The surface this antibody covered was mostly helical, with a run of acidic side chains beside a hydrophobic patch. It belonged to a Chloropicon protein, the nascent polypeptide-associated complex subunit alpha-like UBA domain-containing protein, and our sequence may be just one domain of it.

The target: MGSHEGEVRDDSNKESQQAAQALERVTDHVEERQLDENKVHKAMVALAEADKANREAQRKREKELAAVKISAEDVEVIANEFAIDKKAAELRLREMKGDLEAALKSYFD

The starting antibody Fv: VH: EVQLVESGGGLIQPGGSLRLSCAASGLTISKSIMHWVRQAPGKGLEWVSVLVSSSYISYADSVKGRFTISRNNSKNTLYLQMNSLRAEDTAIYYCARRETVEKISWGQGTLVTVSS VL: DIQMTQSPSSVSASVGDRVTITCRASQGISKYLAWYQQKPGKAPQLLIYAASSLQSGVPPRFSGSGSGTDFTLTITSLQPEDFASYYCQQEKSLLKLTFGGGTKVEIK

Here is the predicted structure of the unmutated complex.
């Protein structure tokens, strides 16, 4: 049984690069320290906004998935054929927009 | 422990009809992907049909419109209704079930002979 | 549709011989290929799945290799019980079973 889950994009890689670039800059001035504090604040706000956007996207996705019409019979076949629980089979079928053929094929890569 | 037993084969004239049965134990047909496969005398294996669910049924081009796959869940039995039979439909018919991604269980087959 | 071309169609061989059977898919199927053995009057029996994995109970003189489109079944040191027909089958689609044309291995 194989499950391939590339679920969450990792946005922290871009922001850690920006933070690393800021750390590489050398500064001797009090004004530059104040600017560094502003950059940290902006980075924290950007992280909070990205987290909020991710949560909103997840809620929207969950709503869209719940609206997909699916067959209980199809869920039973997927669960039985791949020896997985019904909730996992149901989720996969919803992710494939109720398309049984697409759902079955998705377990082979 | 899966057991598949086909029945209903026999001698029939061209244009006739015949219904094959595949009784199953050790699996639940209503939750399984079930196939019919046939083998003409001295020839290779030919896929005939699949029943996944009421949402997905498919047939080989050579039998579309003439053959119908179905099941009775309370009897745990798969069927193949064969209409407008032709000489080239002469074969041993097997039911088959995929037990895992890599493994298929087979019945012992039932012979259908279509001859004048 | 994926078509499977199998060769040779027959082989005459003696006990102890090495037999090689090949199978080609019309499009890439990765390692999703099975080999079956069939004796007269019996249903096919699985020998090898996933191109090279031996099914439980299959003697180690059977081996499979290949990926993509070209696959080989090898029987080293043929035994009397190995005289049978052999079929490849693509495993990439659950929704259709596609077989090679078969190879009959006969006693010389």

Numbering runs sequentially along each chain. Binder residues are labelled heavy or light, and all others belong to the target. That surface included the acids E73, D74, E76, E81 and E101, and the hydrophobic V77, F82, L100, L104 and F108.

Every structure and binding effect here was a model prediction, and experiments might show something different. Each variant was built on the incumbent, the best design up to that point, and compared with it.

## Heavy 52

The predicted binding call for heavy V52M was a loss. This CDR-H2 valine had rested against L100, and with methionine the model could not place the binder reliably. A longer side chain may not have fitted where a compact one sat. The starting design stayed.

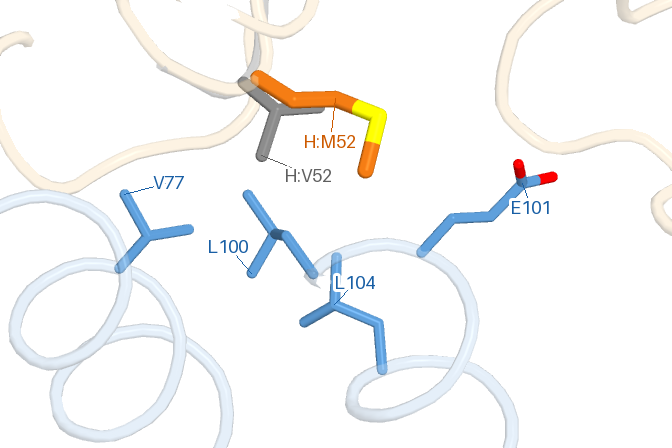
Heavy V52M near V77, L100, E101 and L104, with the old side chain gray, the new one orange and target residues blue. The close-ups each come from a single predicted structure, whose polar contacts are dashed; only those that persist from model to model count as bonds in the text.

## Heavy 31 and 33

With heavy K31I and I33N in place, the binder appeared to fall far below the incumbent. In CDR-H1, the lysine had formed a salt bridge with E76, and the isoleucine had lain against V77, E81 and L104. No dependable complex emerged. Losing a complementary charge or putting an amide on a hydrophobic surface could each have been responsible.

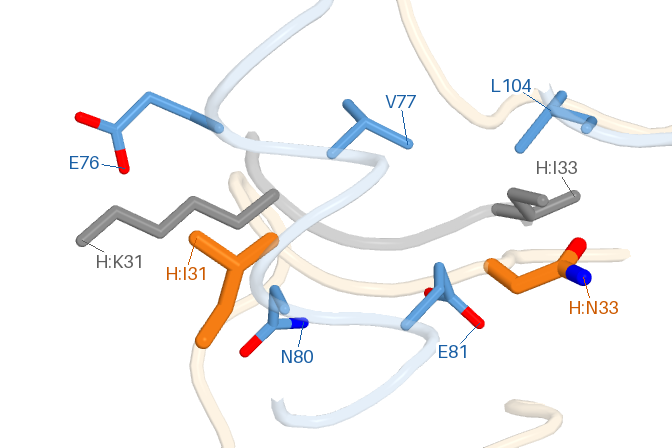
Heavy K31I and I33N overlaid on the earlier pose, with E76, V77, N80, E81 and L104.

## Heavy 54

Carrying heavy S54N, the binder was predicted to underperform the incumbent badly. This CDR-H2 serine had hydrogen-bonded to E73 through both backbone and side chain. Asparagine can also donate hydrogen bonds, but the binder's placement became uncertain, suggesting that size and geometry mattered as well as polarity.

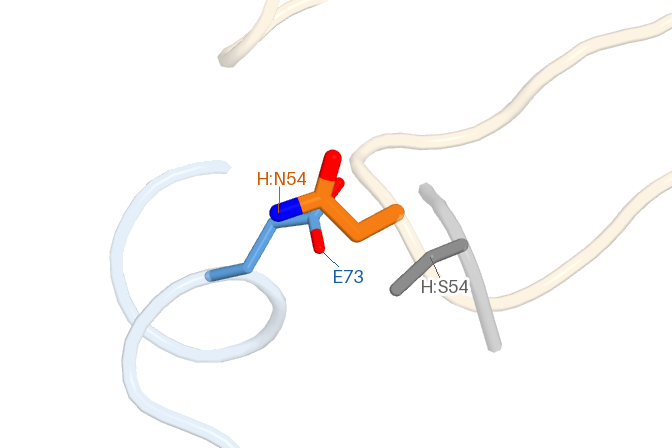
Heavy S54N overlaid on the earlier pose, with E73.

## Heavy 98

The heavy R98N substitution helped predicted binding. In CDR-H3, arginine had only grazed E81, and asparagine did the same, so the contacts did not explain the gain. This variant became the incumbent.

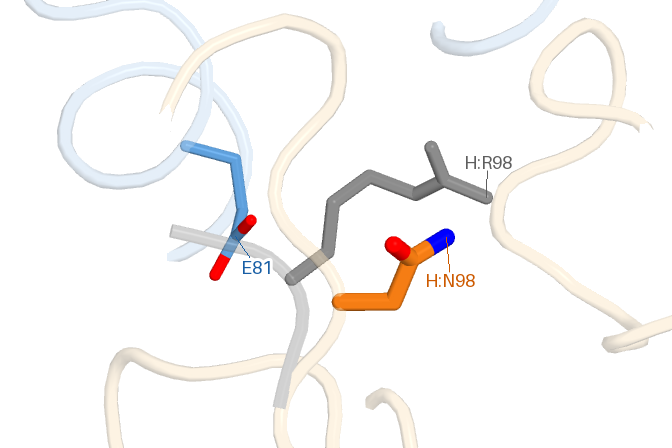
Heavy R98N beside E81.

## Heavy 56 and 98

According to the prediction, heavy Y56F with N98Q made the binder much worse at holding the target. The CDR-H2 tyrosine had leaned on E101, while the asparagine had been marginal to E81. Removing a hydroxyl and lengthening an amide look conservative, yet no trustworthy arrangement resulted, and the two effects could not be separated.

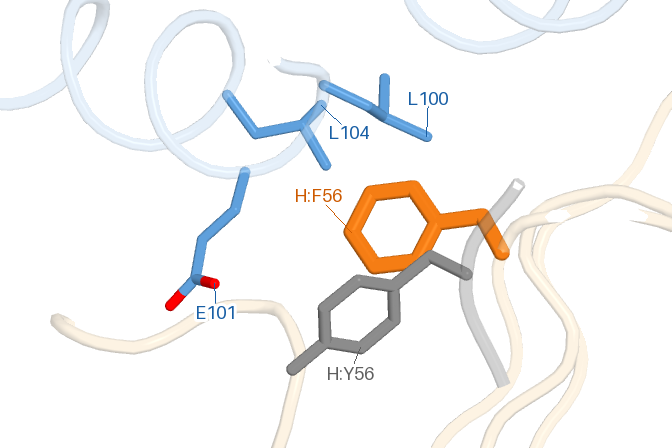
Heavy Y56F overlaid on the earlier pose, with L100, E101 and L104.

## Heavy 53 and light 32

Next came heavy S53N with light Y32F, and the predicted call was sharply reduced binding. The CDR-H2 serine had touched E73 and hydrogen-bonded to D74, and the CDR-L1 tyrosine had met F108. The model settled on no clear complex. Phenylalanine kept the ring, so crowding at heavy 53 was plausible, though unproven.

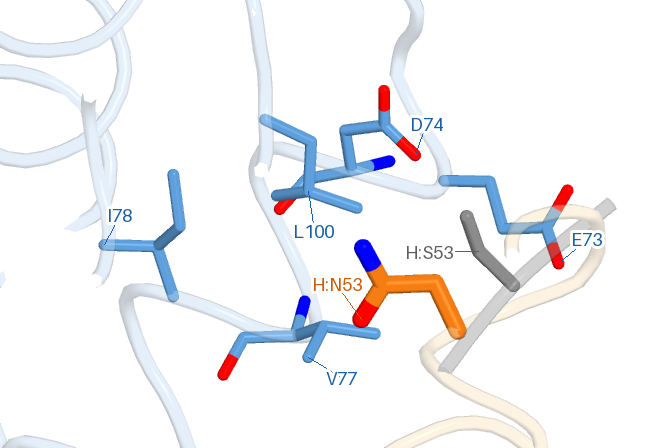
Heavy S53N overlaid on the earlier pose, with E73, D74, V77 and L100.

## Light 30 and 95

For light S30L with L95E, the computed call was a large loss. The CDR-L1 serine had made no consistent contact, whereas the CDR-L3 leucine had sat against E101. The variant could not be positioned with confidence. Repulsion between the new glutamate and E101 was a likely contributor, although neither substitution was tested alone.

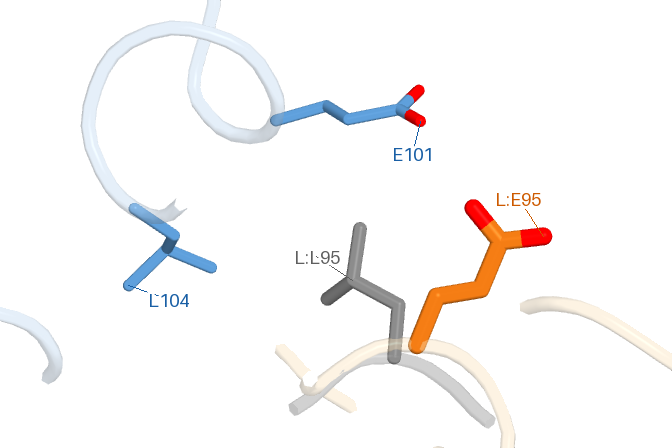
Light L95E overlaid on the earlier pose, with E101 and L104.

## Heavy 53 and 97

With heavy S53G and R97E, the modelled binder appeared to trail the incumbent by a wide margin. Glycine removed the hydroxyl that had bonded to D74, and glutamate reversed the CDR-H3 charge that had paired with E81. The binding mode became uncertain, and either substitution might have been enough.

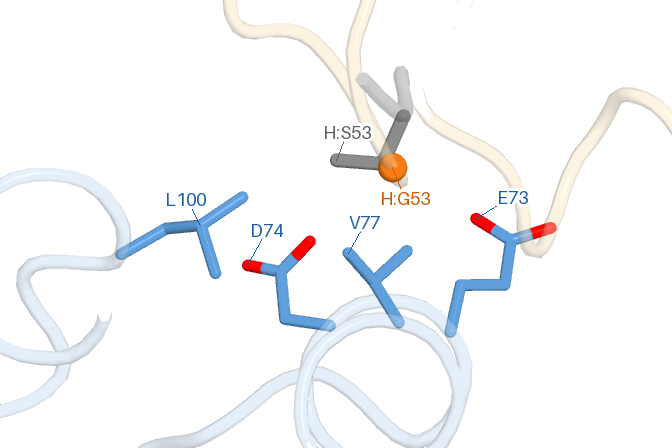
Heavy S53G near E73, D74, V77 and L100.

## Heavy 54 again

With heavy S54Y, the binder greatly underperformed the incumbent in the prediction. Tyrosine still offered a hydroxyl, but at the end of a large ring, and no reliable complex formed. As with asparagine, the close fit of serine against E73 was probably lost.

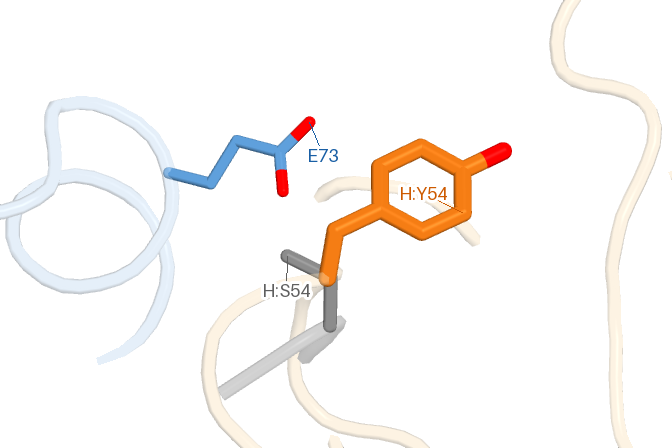
Heavy S54Y beside E73.

## Heavy 54 and 100

Heavy S54H with T100I hurt predicted binding severely. Histidine replaced the serine bonded to E73, and isoleucine replaced a CDR-H3 threonine that only brushed E81. The binder's position was left in doubt. This fitted the idea that heavy 54 lacked room for larger residues, though the isoleucine may have contributed.

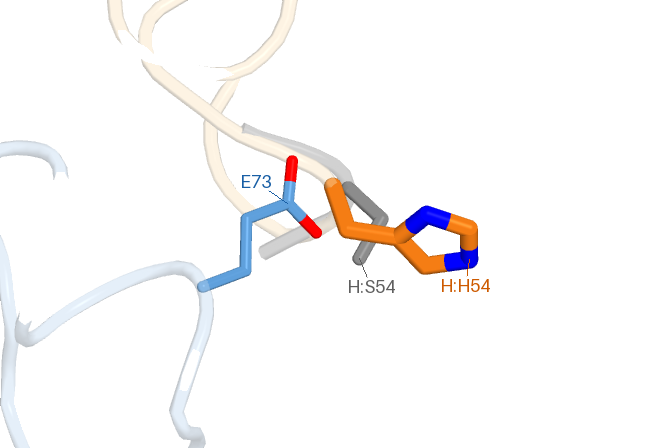
Heavy S54H beside E73.

## Heavy 32 and 98

According to the model, heavy S32Y with N98S made the binder better at holding the target. In CDR-H1, serine had hardly reached N80 and E81, whereas tyrosine lay against N80. The new serine at heavy 98 hydrogen-bonded to E81, and so did the backbone of heavy V101.

Some contacts disappeared, including the salt bridge from heavy R97 to E81. Well-placed neutral hydrogen bonds may have more than compensated, but neither substitution could take the credit alone. Both were carried forward.

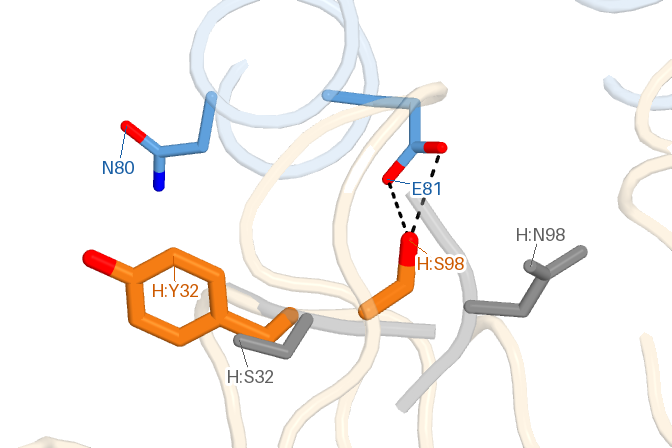
Heavy S32Y and N98S with N80 and E81.

## Heavy 55

We then looked at heavy S55I, where the predicted call was much weaker binding. This CDR-H2 serine had hydrogen-bonded to D74. Isoleucine offered branched, nonpolar bulk to that carboxylate, which may be why the model found no convincing placement.

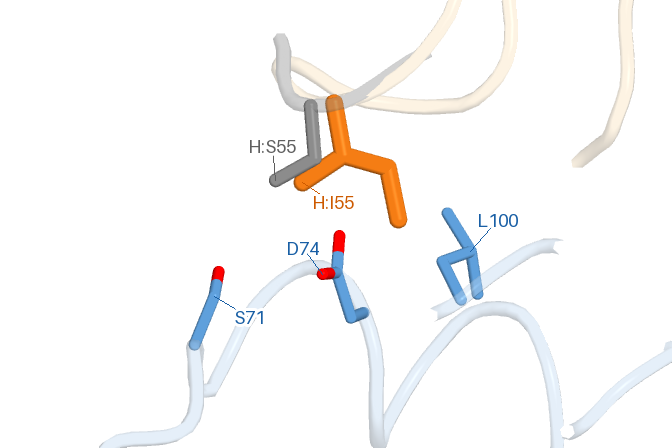
Heavy S55I overlaid on the earlier pose, with S71, D74 and L100.

## Position 32 in both chains

The predicted call for heavy Y32K with light Y32Q was a loss. Lysine only skimmed N80 and E81, and glutamine lost the contact with F108. The backbone hydrogen bonds from heavy V101 to E81 also went. Flexible polar side chains apparently replaced the rings poorly, even with a positive charge added near an acid.

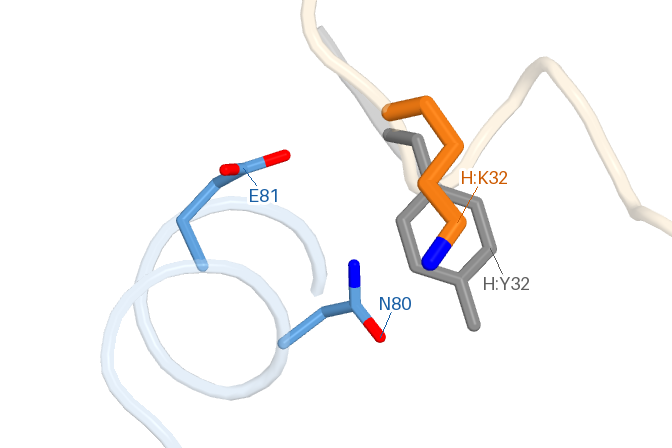
Heavy Y32K with N80 and E81.

## Light 94 and 95

With light L94Y and L95F, the binder appeared to roughly match the incumbent in predicted binding. Light L94 had touched E81, F82, L104 and F108, and light L95 had touched E101. Now the tyrosine lay against K105, while the phenylalanine took over the former partners of light L94. The hydrophobic patch stayed covered, which could explain the tie. The incumbent was retained.

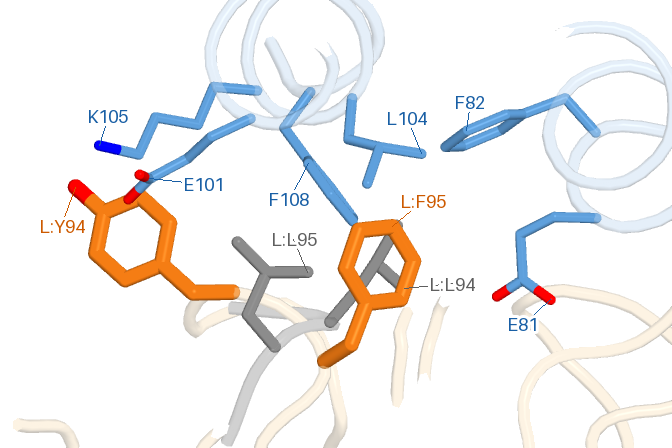
Light L94Y and L95F with E81, F82, E101, L104, K105 and F108.

## Heavy 30 and 31

Given heavy S30R and K31L, the binder underperformed the incumbent in the model. Serine had been peripheral to E73 and V77, and arginine gained a salt bridge with E76. Leucine preserved the lysine's contact with E76 and its backbone hydrogen bond to N80. Light L94 lost touch with L104, but the contacts gave no clear explanation. A new salt bridge did not guarantee a gain.

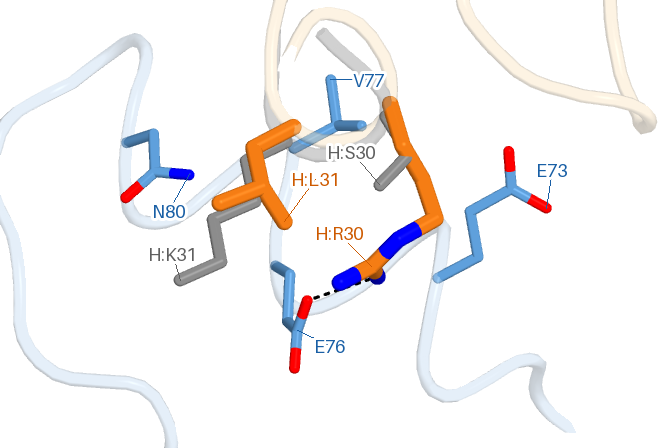
Heavy S30R and K31L with E73, E76, V77 and N80.

## Heavy 56 and light 32

Heavy Y56H with light Y32R hurt computed binding considerably. Histidine still met E101 and arginine still met F108, though heavy S55 lost its hydrogen bond to D74. Those modest shifts hardly accounted for so large a drop. Perhaps the more polar replacements suited these partly hydrophobic surroundings less well.

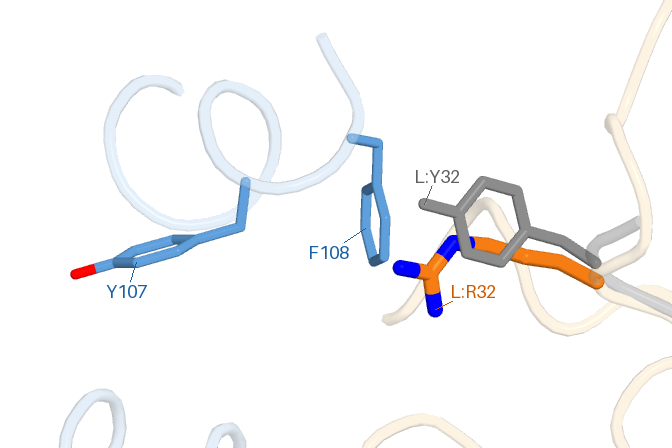
Light Y32R with Y107 and F108.

## Heavy 56 and 102

According to the prediction, heavy Y56L with E102S made the binder better at holding the target. Leucine kept the contact with E101 and also reached L100, a natural hydrophobic partner. Neither residue at heavy 102, in CDR-H3, made consistent contact, though shedding a negative charge might have helped against this acidic surface.

Light K92 gained a hydrogen bond to the D109 backbone. The gain in ranking came even though light E91 now lay close to the like-charged E81, light L94 left E81 and F82, and heavy S55 lost its bond to D74. The pair was carried forward, its separate contributions unknown.

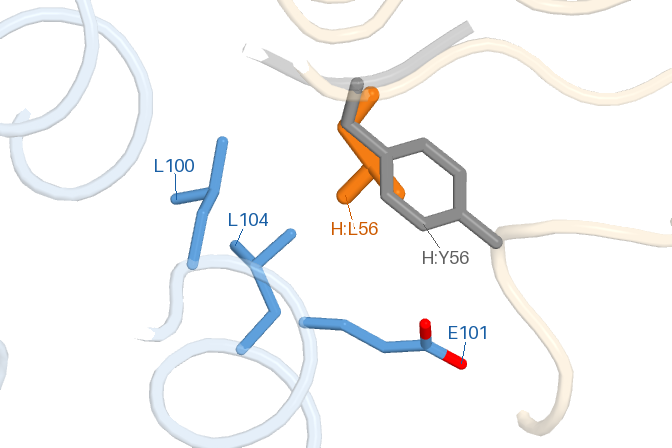
Heavy Y56L with L100, E101 and L104.

## Heavy 31 and light 92

For heavy K31F with light K92Y, the predicted call was essentially no change. Phenylalanine kept the contacts with E76 and N80 and added E73. The CDR-L3 tyrosine, like the lysine before it, touched F108 and bonded to the D109 backbone. Heavy S30 and N73 gained hydrogen bonds to the target's E73, while heavy S53 and S54 gave up contacts, so the exchanges may have cancelled out. The incumbent stayed.

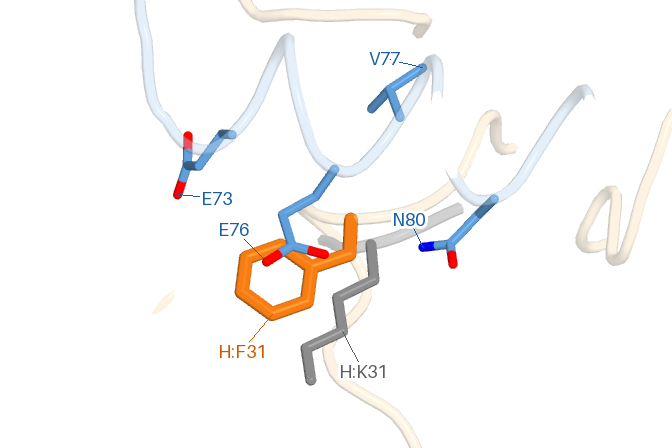
Heavy K31F with E73, E76, V77 and N80.

## What the predictions favored

The best design carried heavy S32Y, Y56L, R98S and E102S. Its predicted binding was far better than at the start, and its interface was modelled with confidence.

Its sequence: VH: EVQLVESGGGLIQPGGSLRLSCAASGLTISKYIMHWVRQAPGKGLEWVSVLVSSSLISYADSVKGRFTISRNNSKNTLYLQMNSLRAEDTAIYYCARSETVSKISWGQGTLVTVSS VL: DIQMTQSPSSVSASVGDRVTITCRASQGISKYLAWYQQKPGKAPQLLIYAASSLQSGVPPRFSGSGSGTDFTLTITSLQPEDFASYYCQQEKSLLKLTFGGGTKVEIK

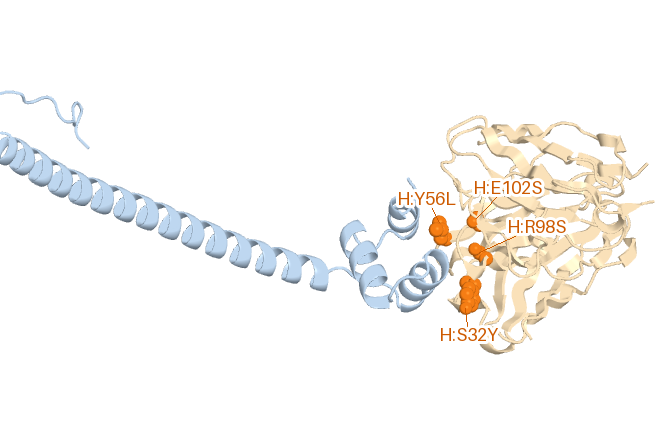
The final complex, with the target pale blue, the binder pale orange and side chains changed from the start as orange spheres.

At E73 and D74, the predictions favored small hydroxyl side chains at heavy 53 to 55, with framework heavy R71 supplying a salt bridge to E73. Around N80 and E81, they favored tyrosine at heavy 32, serine at heavy 98 and hydrogen bonds from the backbone of heavy V101.

The hydrophobic surface was best served by aliphatic side chains, with heavy I33 against V77 and heavy V52 and L56 against L100. Light Y32 met F108, and light L94 covered L104 and F108. Aromatic residues were tolerated in pairs at light 94 and 95, and at heavy 31 and light 92, without a predicted gain.

The clearest things to avoid, each tested alone, were methionine at heavy 52 and larger residues at heavy 54 or 55. Paired substitutions also argued, less directly, against acids facing E81 or E101 and against polar replacements for light Y32. Although this surface was acidic, the predictions favored close fit and well-placed hydrogen bonds over simply adding positive charge.